# Mutations in a minibinder against a bacterial HxlR family regulator

The target was a bacterial DNA-binding transcriptional regulator of the HxlR family.

Target sequence: MVQGRWKLAILFRLFADPARRSSQFLRDIPGLSQKMLTQQLRELEADSLVERIDFGEKPPKVEYRLSPEGRKLMPLLVEARRFSEGHP

Starting binder sequence: SHREAVYKYVEVLREEGDRVTVRLGDEIFTLSRGKHRHFVEKFVRYARSLGGSPKARRALKAFFRLLLIELQ

Predicted complex (target, then binder):
């Protein structure tokens, strides 16, 4: 379950706050390294659950958000989280 | 072929008491029928609403894995 834990944390953060820069994940998810975050975001993007938005600015501005597919699916994951909290 | 149907939905391979063995794409999962049934049934409804594009199929496969992890 190790790899899925980081992805779950990232997805829940994006559901709560729709657009985030990578530094916000590092601040909000204890124990997550920059290297691991970069890998997890790349995998989530390849899975079409997250989108990377490059604003093309100088200095660079890059944000992440749930894809349309990811956003539609999150209510079920939220329900699963609530179930798990009630049935440890 | 029947593998093409699997790309849209979770395919039930075997049921033995409370345990259900399913396939999603090229991965096989074992579920607790009593614990997971509600969520798998809802997942199938969400999957139908997303359509069958390659992007939707990738998202559904990755999401199902995460759903099962969350339910553990």
């Amino acid at each position: 379950m190790v790899q899925g834990r980081w992805k779950l944390a990232i997805l829940f953060r994006l559901f709560a706050d729709p657009a985030r820069r990578s530094s916000q994940f590092l601040r909000d998810i204890p124990g997550l390294s920059q290297k691991m975050l970069t890998q997890q975001l790349r995998e989530l993007e390849a899975d079409s659950l997250v989108e990377r938005i490059d604003f093309g600015e100088k200095p660079p501005k890059v944000e992440y958000r749930l894809s349309p597919e990811g956003r539609k699916l999150m209510p079920l994951l939220v329900e699963a989280r609530r179930f798990s909290e009630g049935h440890p | 072929s029947h593998r093409e149907a699997v790309y849209k939905y979770v395919e039930v391979l075997r049921e033995e008491g409370d345990r259900v063995t399913v396939r999603l794409g090229d991965e096989i999962f074992t579920l607790s029928r009593g614990k997971h049934r509600h969520f798998v049934e809802k997942f199938v409804r969400y999957a139908r609403s997303l359509g069958g594009s390659p992007k939707a199929r990738r998202a559904l496969k990755a999401f199902f894995r995460l759903l099962l992890i969350e339910l553990q």

All structures and binding outcomes described here were computational predictions, and none came from an assay.

## p.Lys42Leu and p.Leu60Phe

Binder Lys42, in helix 2, lay against target Leu76 and formed a salt bridge with target Glu79, while binder Leu60, in helix 3, touched target Leu73. With both mutated, predicted binding was reduced, and the starting binder remained the parent sequence. Leu42 kept the Leu76 contact without the salt bridge, and Phe60 only grazed Leu73. The ring may have fitted poorly, but the effects of the mutations could not be separated.

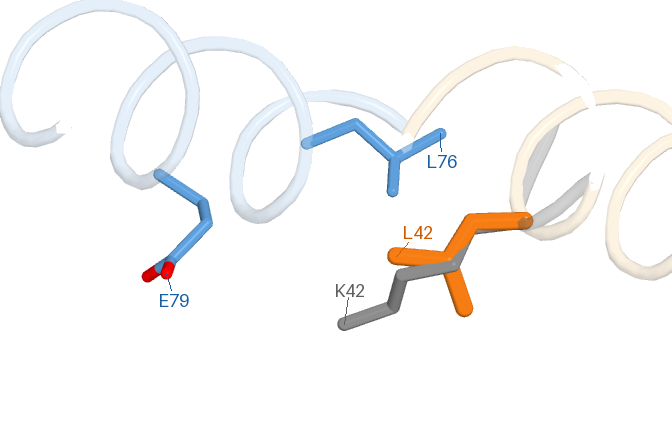
Binder p.Lys42Leu, with the old side chain in gray, the new one in orange, and target Leu76 and Glu79 in blue. In every panel, a dashed line is a polar contact in that particular model; the discussion ignores those that don't recur across predictions.

## p.Lys42Leu and p.Leu67Ala

The same Lys42 mutation was paired with shortening of binder Leu67, a helix 3 residue that also touched target Leu76. This variant was computed to be strongly unfavorable and was dropped. Leu42 scarcely reached Leu76, Ala67 only brushed target Leu77 and Ala80, and binder Phe39 lost target Glu79 and Phe83. Changing both neighbors of Leu76 may have loosened packing in this background.

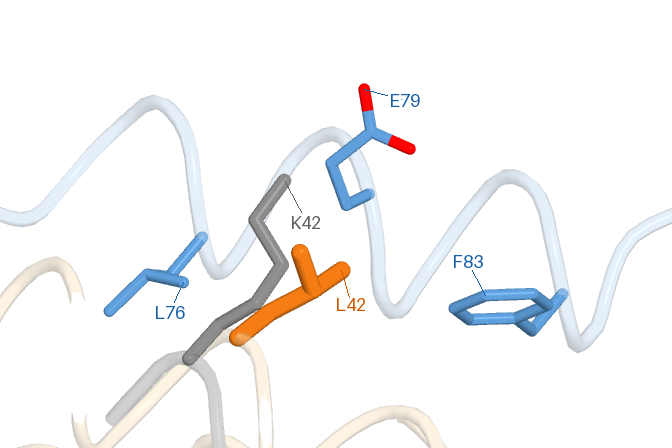
Binder p.Lys42Leu with target Leu76, Glu79 and Phe83.

## p.Glu41Ser

Binder Glu41, in helix 2, had no stable target contact. Predicted binding was unchanged with serine, and the parent sequence was kept. Ser41 also stayed clear of the target, suggesting that this position contributed little.

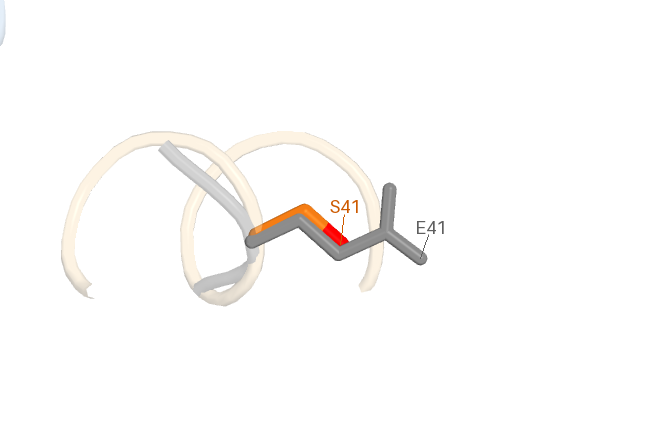
Binder p.Glu41Ser, with no target residue near enough to show.

## p.Phe43Asn

Binder Phe43, in helix 2, rested against target Leu76. Asparagine was predicted to diminish binding and was not retained. Asn43 hardly touched Leu76, and its polar amide probably suited these hydrophobic surroundings poorly.

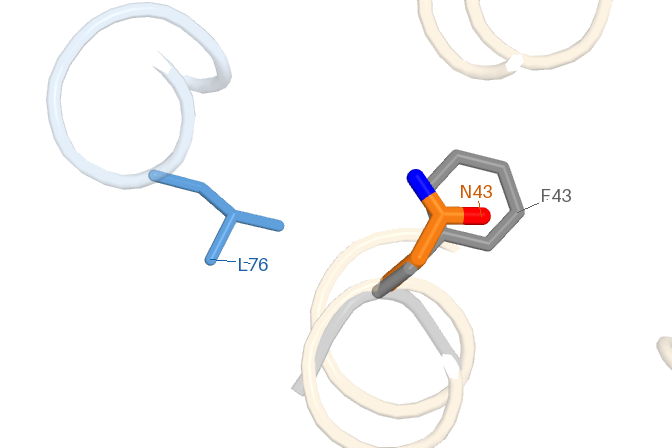
Binder p.Phe43Asn with target Leu76.

## p.Leu60Phe and p.Leu71Arg

In binder helix 3, Leu60 contacted target Leu73 and Leu71 contacted target Ala80. Predicted binding was greatly reduced, and the variant was discarded. Both new side chains kept those partners, but binder Lys35 lost target Phe83 and binder Lys55 lost its salt bridge to target Glu51. Added bulk, or charge at a nonpolar contact, may have shifted the binder.

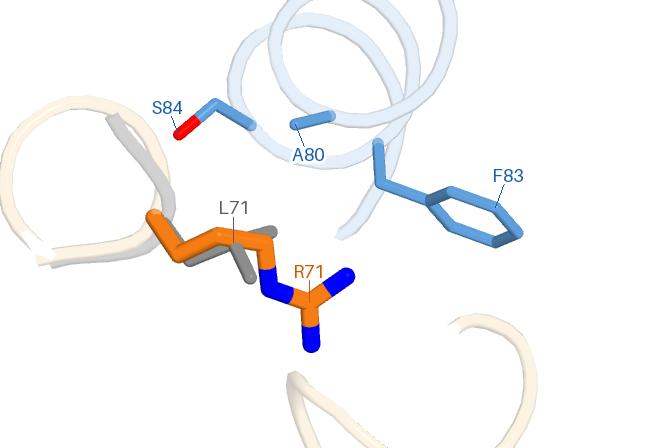
Binder p.Leu71Arg with target Ala80, Phe83 and Ser84.

## p.Tyr46Phe, p.Phe63Arg and p.Leu66Glu

Binder Tyr46, in helix 2, covered target Lys72, Leu73 and Leu76. In binder helix 3, Phe63 met target Leu73, Leu76 and Leu77, and Leu66 met target Gly4, Lys7 and Leu8. The combination was computed to be highly unfavorable and was rejected. No reliable bound arrangement emerged, so new contacts could not be assigned. Placing charges against the target's leucines was a plausible cause, although removal of the tyrosine hydroxyl may have contributed.

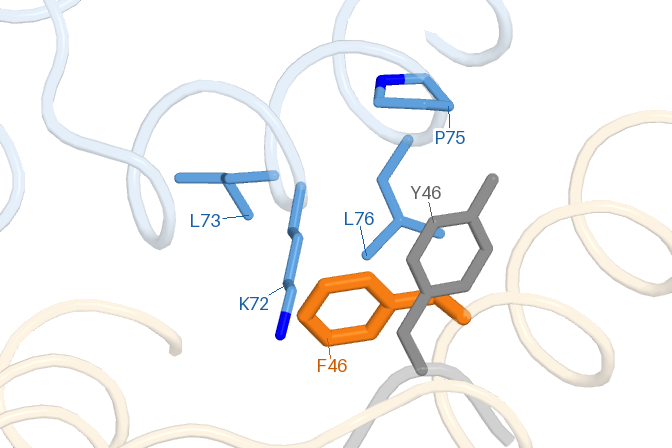
Binder p.Tyr46Phe with target Lys72, Leu73, Pro75 and Leu76.

## p.His38Lys

Binder His38, in helix 2, formed a hydrogen bond with target Glu79. Lysine left predicted binding unchanged and was not adopted. Lys38 found no lasting partner on the target, which suggested that the hydrogen bond was dispensable.

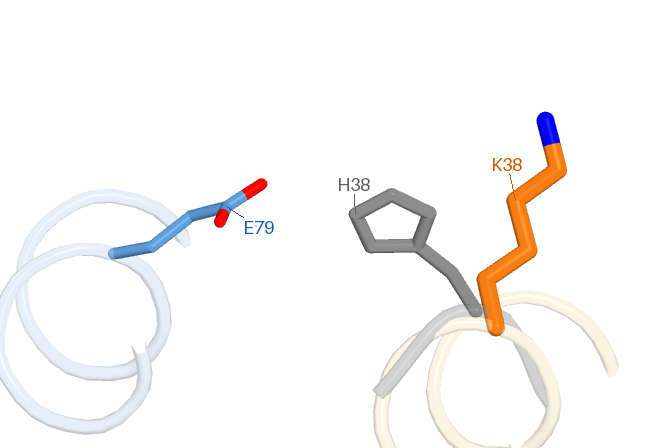
Binder p.His38Lys with target Glu79.

## p.His36Phe, p.His38Leu and p.Leu67Ala

In binder helix 2, His36 made no persistent target contact and His38 bonded to target Glu79, while binder Leu67 touched target Leu76. Together, the mutations were predicted to boost binding, and this variant became the parent sequence.

Leu38 now lay against target Phe83, Phe36 remained off the interface, and Ala67 only skimmed target Leu77. Binder Phe39 lost target Glu79, Ala80 and Phe83. Pairing leucine with the aromatic ring may have supplied the gain, but none of these mutations was tested alone.

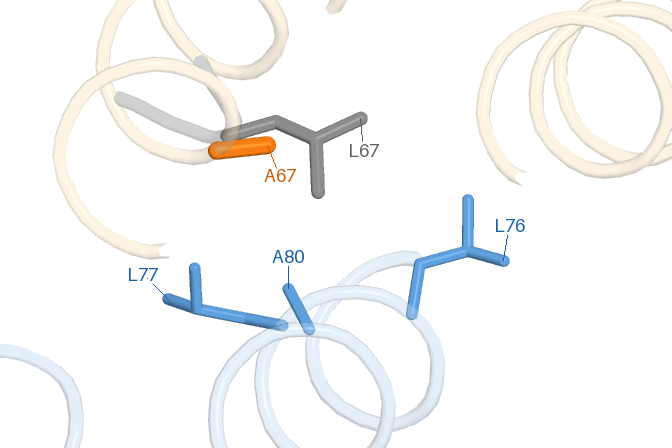
Binder p.Leu67Ala with target Leu76, Leu77 and Ala80.

## p.Lys35His, p.Ala59Ser and p.Glu70Val

Binder Lys35, in helix 2, touched target Phe83 and hydrogen-bonded to its backbone. In helix 3, binder Ala59 shared a backbone hydrogen bond with target Asp47 and touched Ser48 and Glu69. Binder Glu70 contacted target Leu8, Leu77, Ala80 and Arg81, with a salt bridge to Arg81 and a backbone hydrogen bond to Ser84.

Predicted binding was sharply reduced, so the parent sequence stood. His35 touched target Phe83 and Ser84 without the hydrogen bond, Ser59 preserved the alanine's contacts, and Val70 lost Leu77 and the polar interactions. Losing the Arg81 salt bridge was one likely contributor.

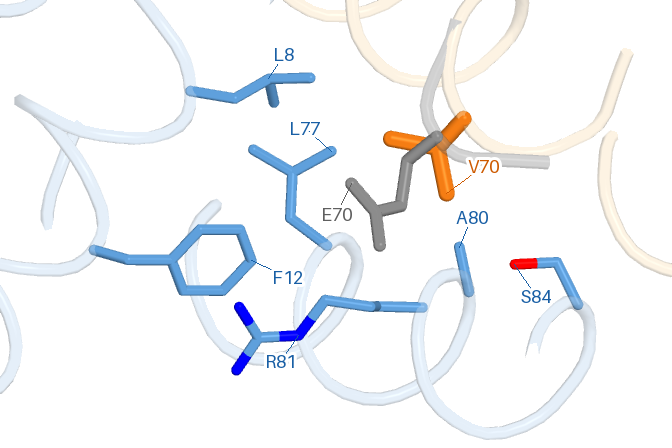
Binder p.Glu70Val with target Leu8, Phe12, Leu77, Ala80, Arg81 and Ser84.

## p.Asp26Lys

Binder Asp26 occupied a loop without sustained target contact. The charge reversal was computed to be neutral and was not carried forward. Lys26 likewise engaged nothing on the target and was probably too distant to matter.

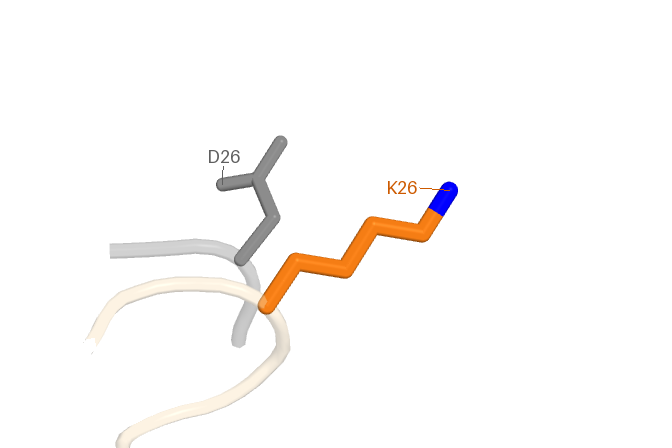
Binder p.Asp26Lys, with no target residue within drawing range.

## p.Thr30Val

Binder Thr30, in strand 3, had no stable target contact. Valine was predicted to diminish binding and was set aside. Val30 made no steady contact either, although binder Leu60 lost target Leu73 and binder Glu70 lost target Leu77. The local contacts did not explain this result.

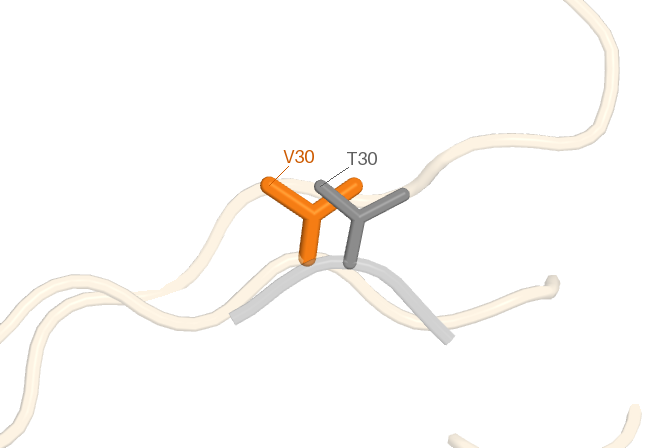
Binder p.Thr30Val, with no target residue near enough to show.

## p.Leu50Lys, p.Leu60Arg and p.Leu71Tyr

Binder Leu50, in the loop between helices 2 and 3, touched target Glu69, Lys72 and Leu73. Binder Leu60 and Leu71 met target Leu73 and Ala80, respectively. The variant was computed to be strongly unfavorable and was not kept. Tyr71 still reached Ala80, but Lys50 and Arg60 both disengaged from the target. Charged side chains were probably poor replacements for the nonpolar cover around Leu73.

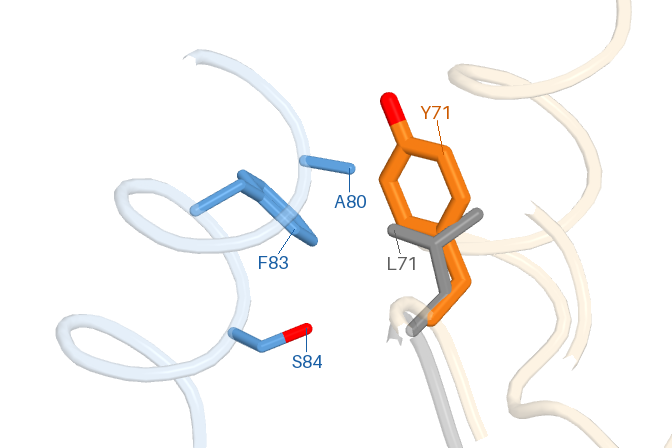
Binder p.Leu71Tyr with target Ala80, Phe83 and Ser84.

## p.Ala62Met and p.Ile69Tyr

In binder helix 3, Ala62 sat against target Asp47, and Ile69 against target Arg5 and Leu8. With both enlarged, predicted binding was reduced, and the parent sequence was retained. Met62 reached target Lys7 and Leu49 as well as Asp47, whereas Tyr69 moved to target Gln3 and Gly4. Loss of the Leu8 contact, or crowding by methionine, may have outweighed the added contacts.

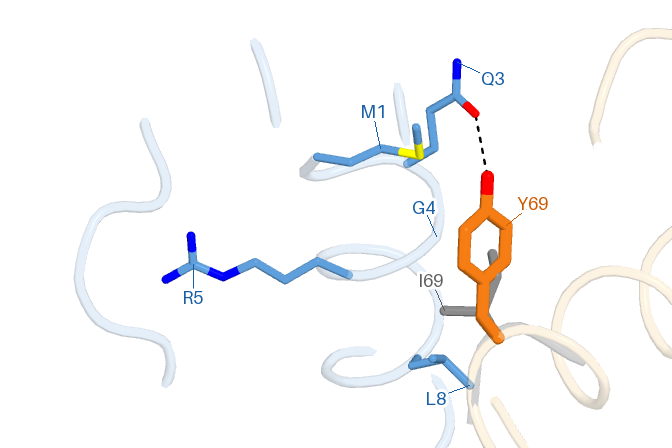
Binder p.Ile69Tyr with target Met1, Gln3, Gly4, Arg5 and Leu8.

## p.Lys42Leu

Binder Lys42 still touched target Leu76 and formed a salt bridge with target Glu79. Introduced alone, leucine was computed to be favorable and entered the parent sequence. Leu42 lay against both residues, binder Arg45 took over the salt bridge, and binder Lys35 gained a hydrogen bond to the backbone of target His87.

Leucine may thus have added nonpolar packing while Glu79 kept a charged partner. The earlier variants containing it differed in both background and accompanying mutations, either of which could explain their outcomes.

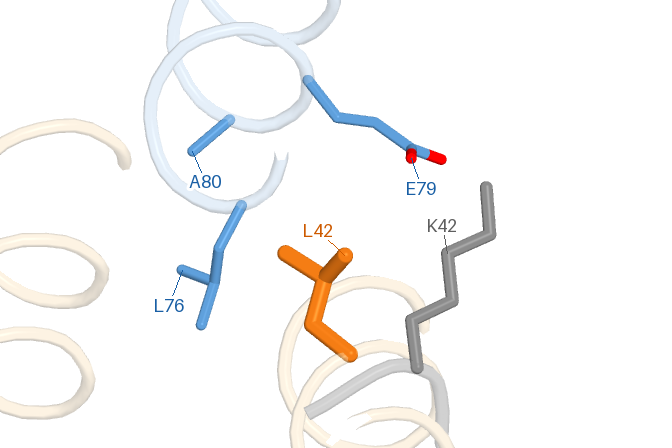
Binder p.Lys42Leu with target Leu76, Glu79 and Ala80.

## p.Gly34Ala and p.Phe43Ala

In binder helix 2, Gly34 only grazed target Phe83, and Phe43 no longer had a stable target contact. Predicted binding was improved, and both alanines joined the parent sequence. Ala34 rested on Phe83, while Ala43 stayed off the target. Binder Leu42 gained target Ala80, and binder Tyr46 gained target Lys72 and a hydrogen bond to the backbone of target Glu69.

The added methyl group at position 34 may have aided both packing and helix formation. Alanine at 43, unlike the earlier asparagine, was nonpolar and replaced a ring that had already disengaged. Neither contribution was isolated.

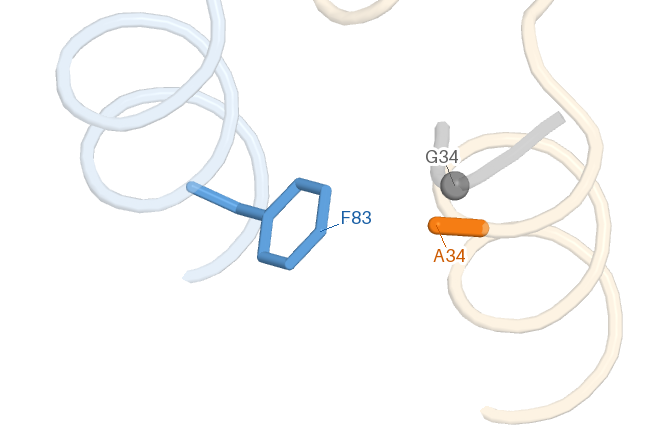
Binder p.Gly34Ala with target Phe83.

## p.Lys35Arg

Binder Lys35 touched target Phe83 and His87 and hydrogen-bonded to the His87 backbone. With arginine, predicted binding was unchanged, and lysine was kept. Arg35 contacted target Phe83 and Ser84 and bonded to the backbones of Ser84 and His87, suggesting that either long, basic side chain could serve.

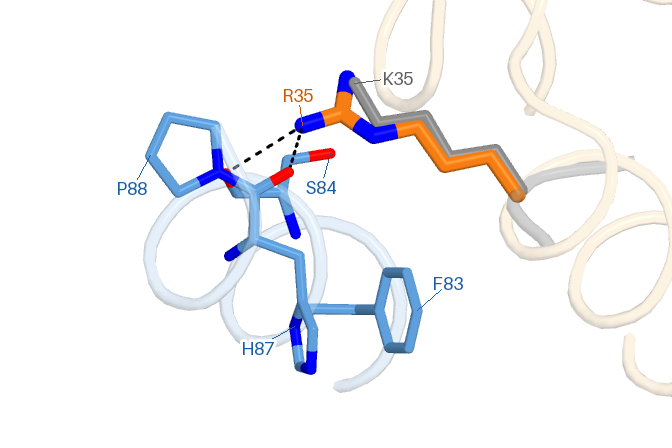
Binder p.Lys35Arg with target Phe83, Ser84, His87 and Pro88.

## Final design and predicted preferences of the target

The best design carried p.Gly34Ala, p.His36Phe, p.His38Leu, p.Lys42Leu, p.Phe43Ala and p.Leu67Ala. Its predicted binding was greatly improved over the start, and its interface was modelled with confidence.

Final binder sequence: SHREAVYKYVEVLREEGDRVTVRLGDEIFTLSRAKFRLFVELAVRYARSLGGSPKARRALKAFFRLALIELQ

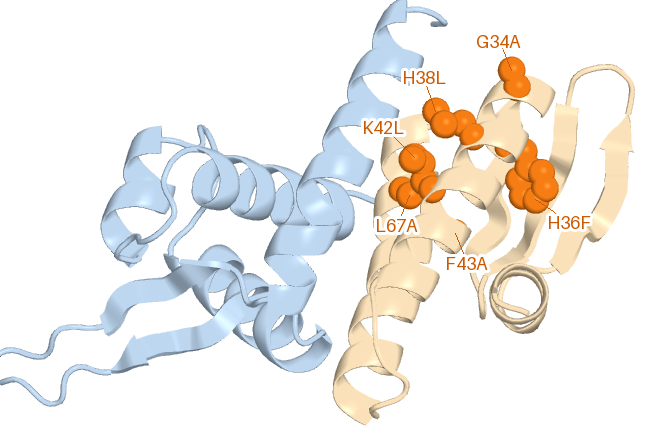
The final complex, with the target in pale blue, the binder in pale orange, and side chains that differ from the start as orange spheres.

The predictions favored nonpolar cover for target Leu73, Leu76, Leu77 and Ala80, supplied by aromatic Tyr46 and Phe63 and aliphatic Leu42, Leu66 and Leu71 of the binder. Binder Leu66 and Ile69 covered target Leu8, while small Ala34 and aliphatic Leu38 met target Phe83.

Around this core, the favored design placed complementary polar groups. Binder Arg45 paired with target Glu79, binder Glu70 with target Arg81, and a basic residue at binder position 35 with the target's His87 backbone. Binder Arg58 and Ala59 hydrogen-bonded to the target segment from Ala46 to Ser48.

The predictions disfavored asparagine at binder position 43 and valine at 30. They also disfavored variants that put charge at 50, 60, 63, 66 or 71, placed phenylalanine at 60, enlarged 62 and 69, or removed the acid at 70, although these mutations were tested only in combinations. Overall, they favored keeping the core hydrophobic and closely fitted, with charges paired at its rim.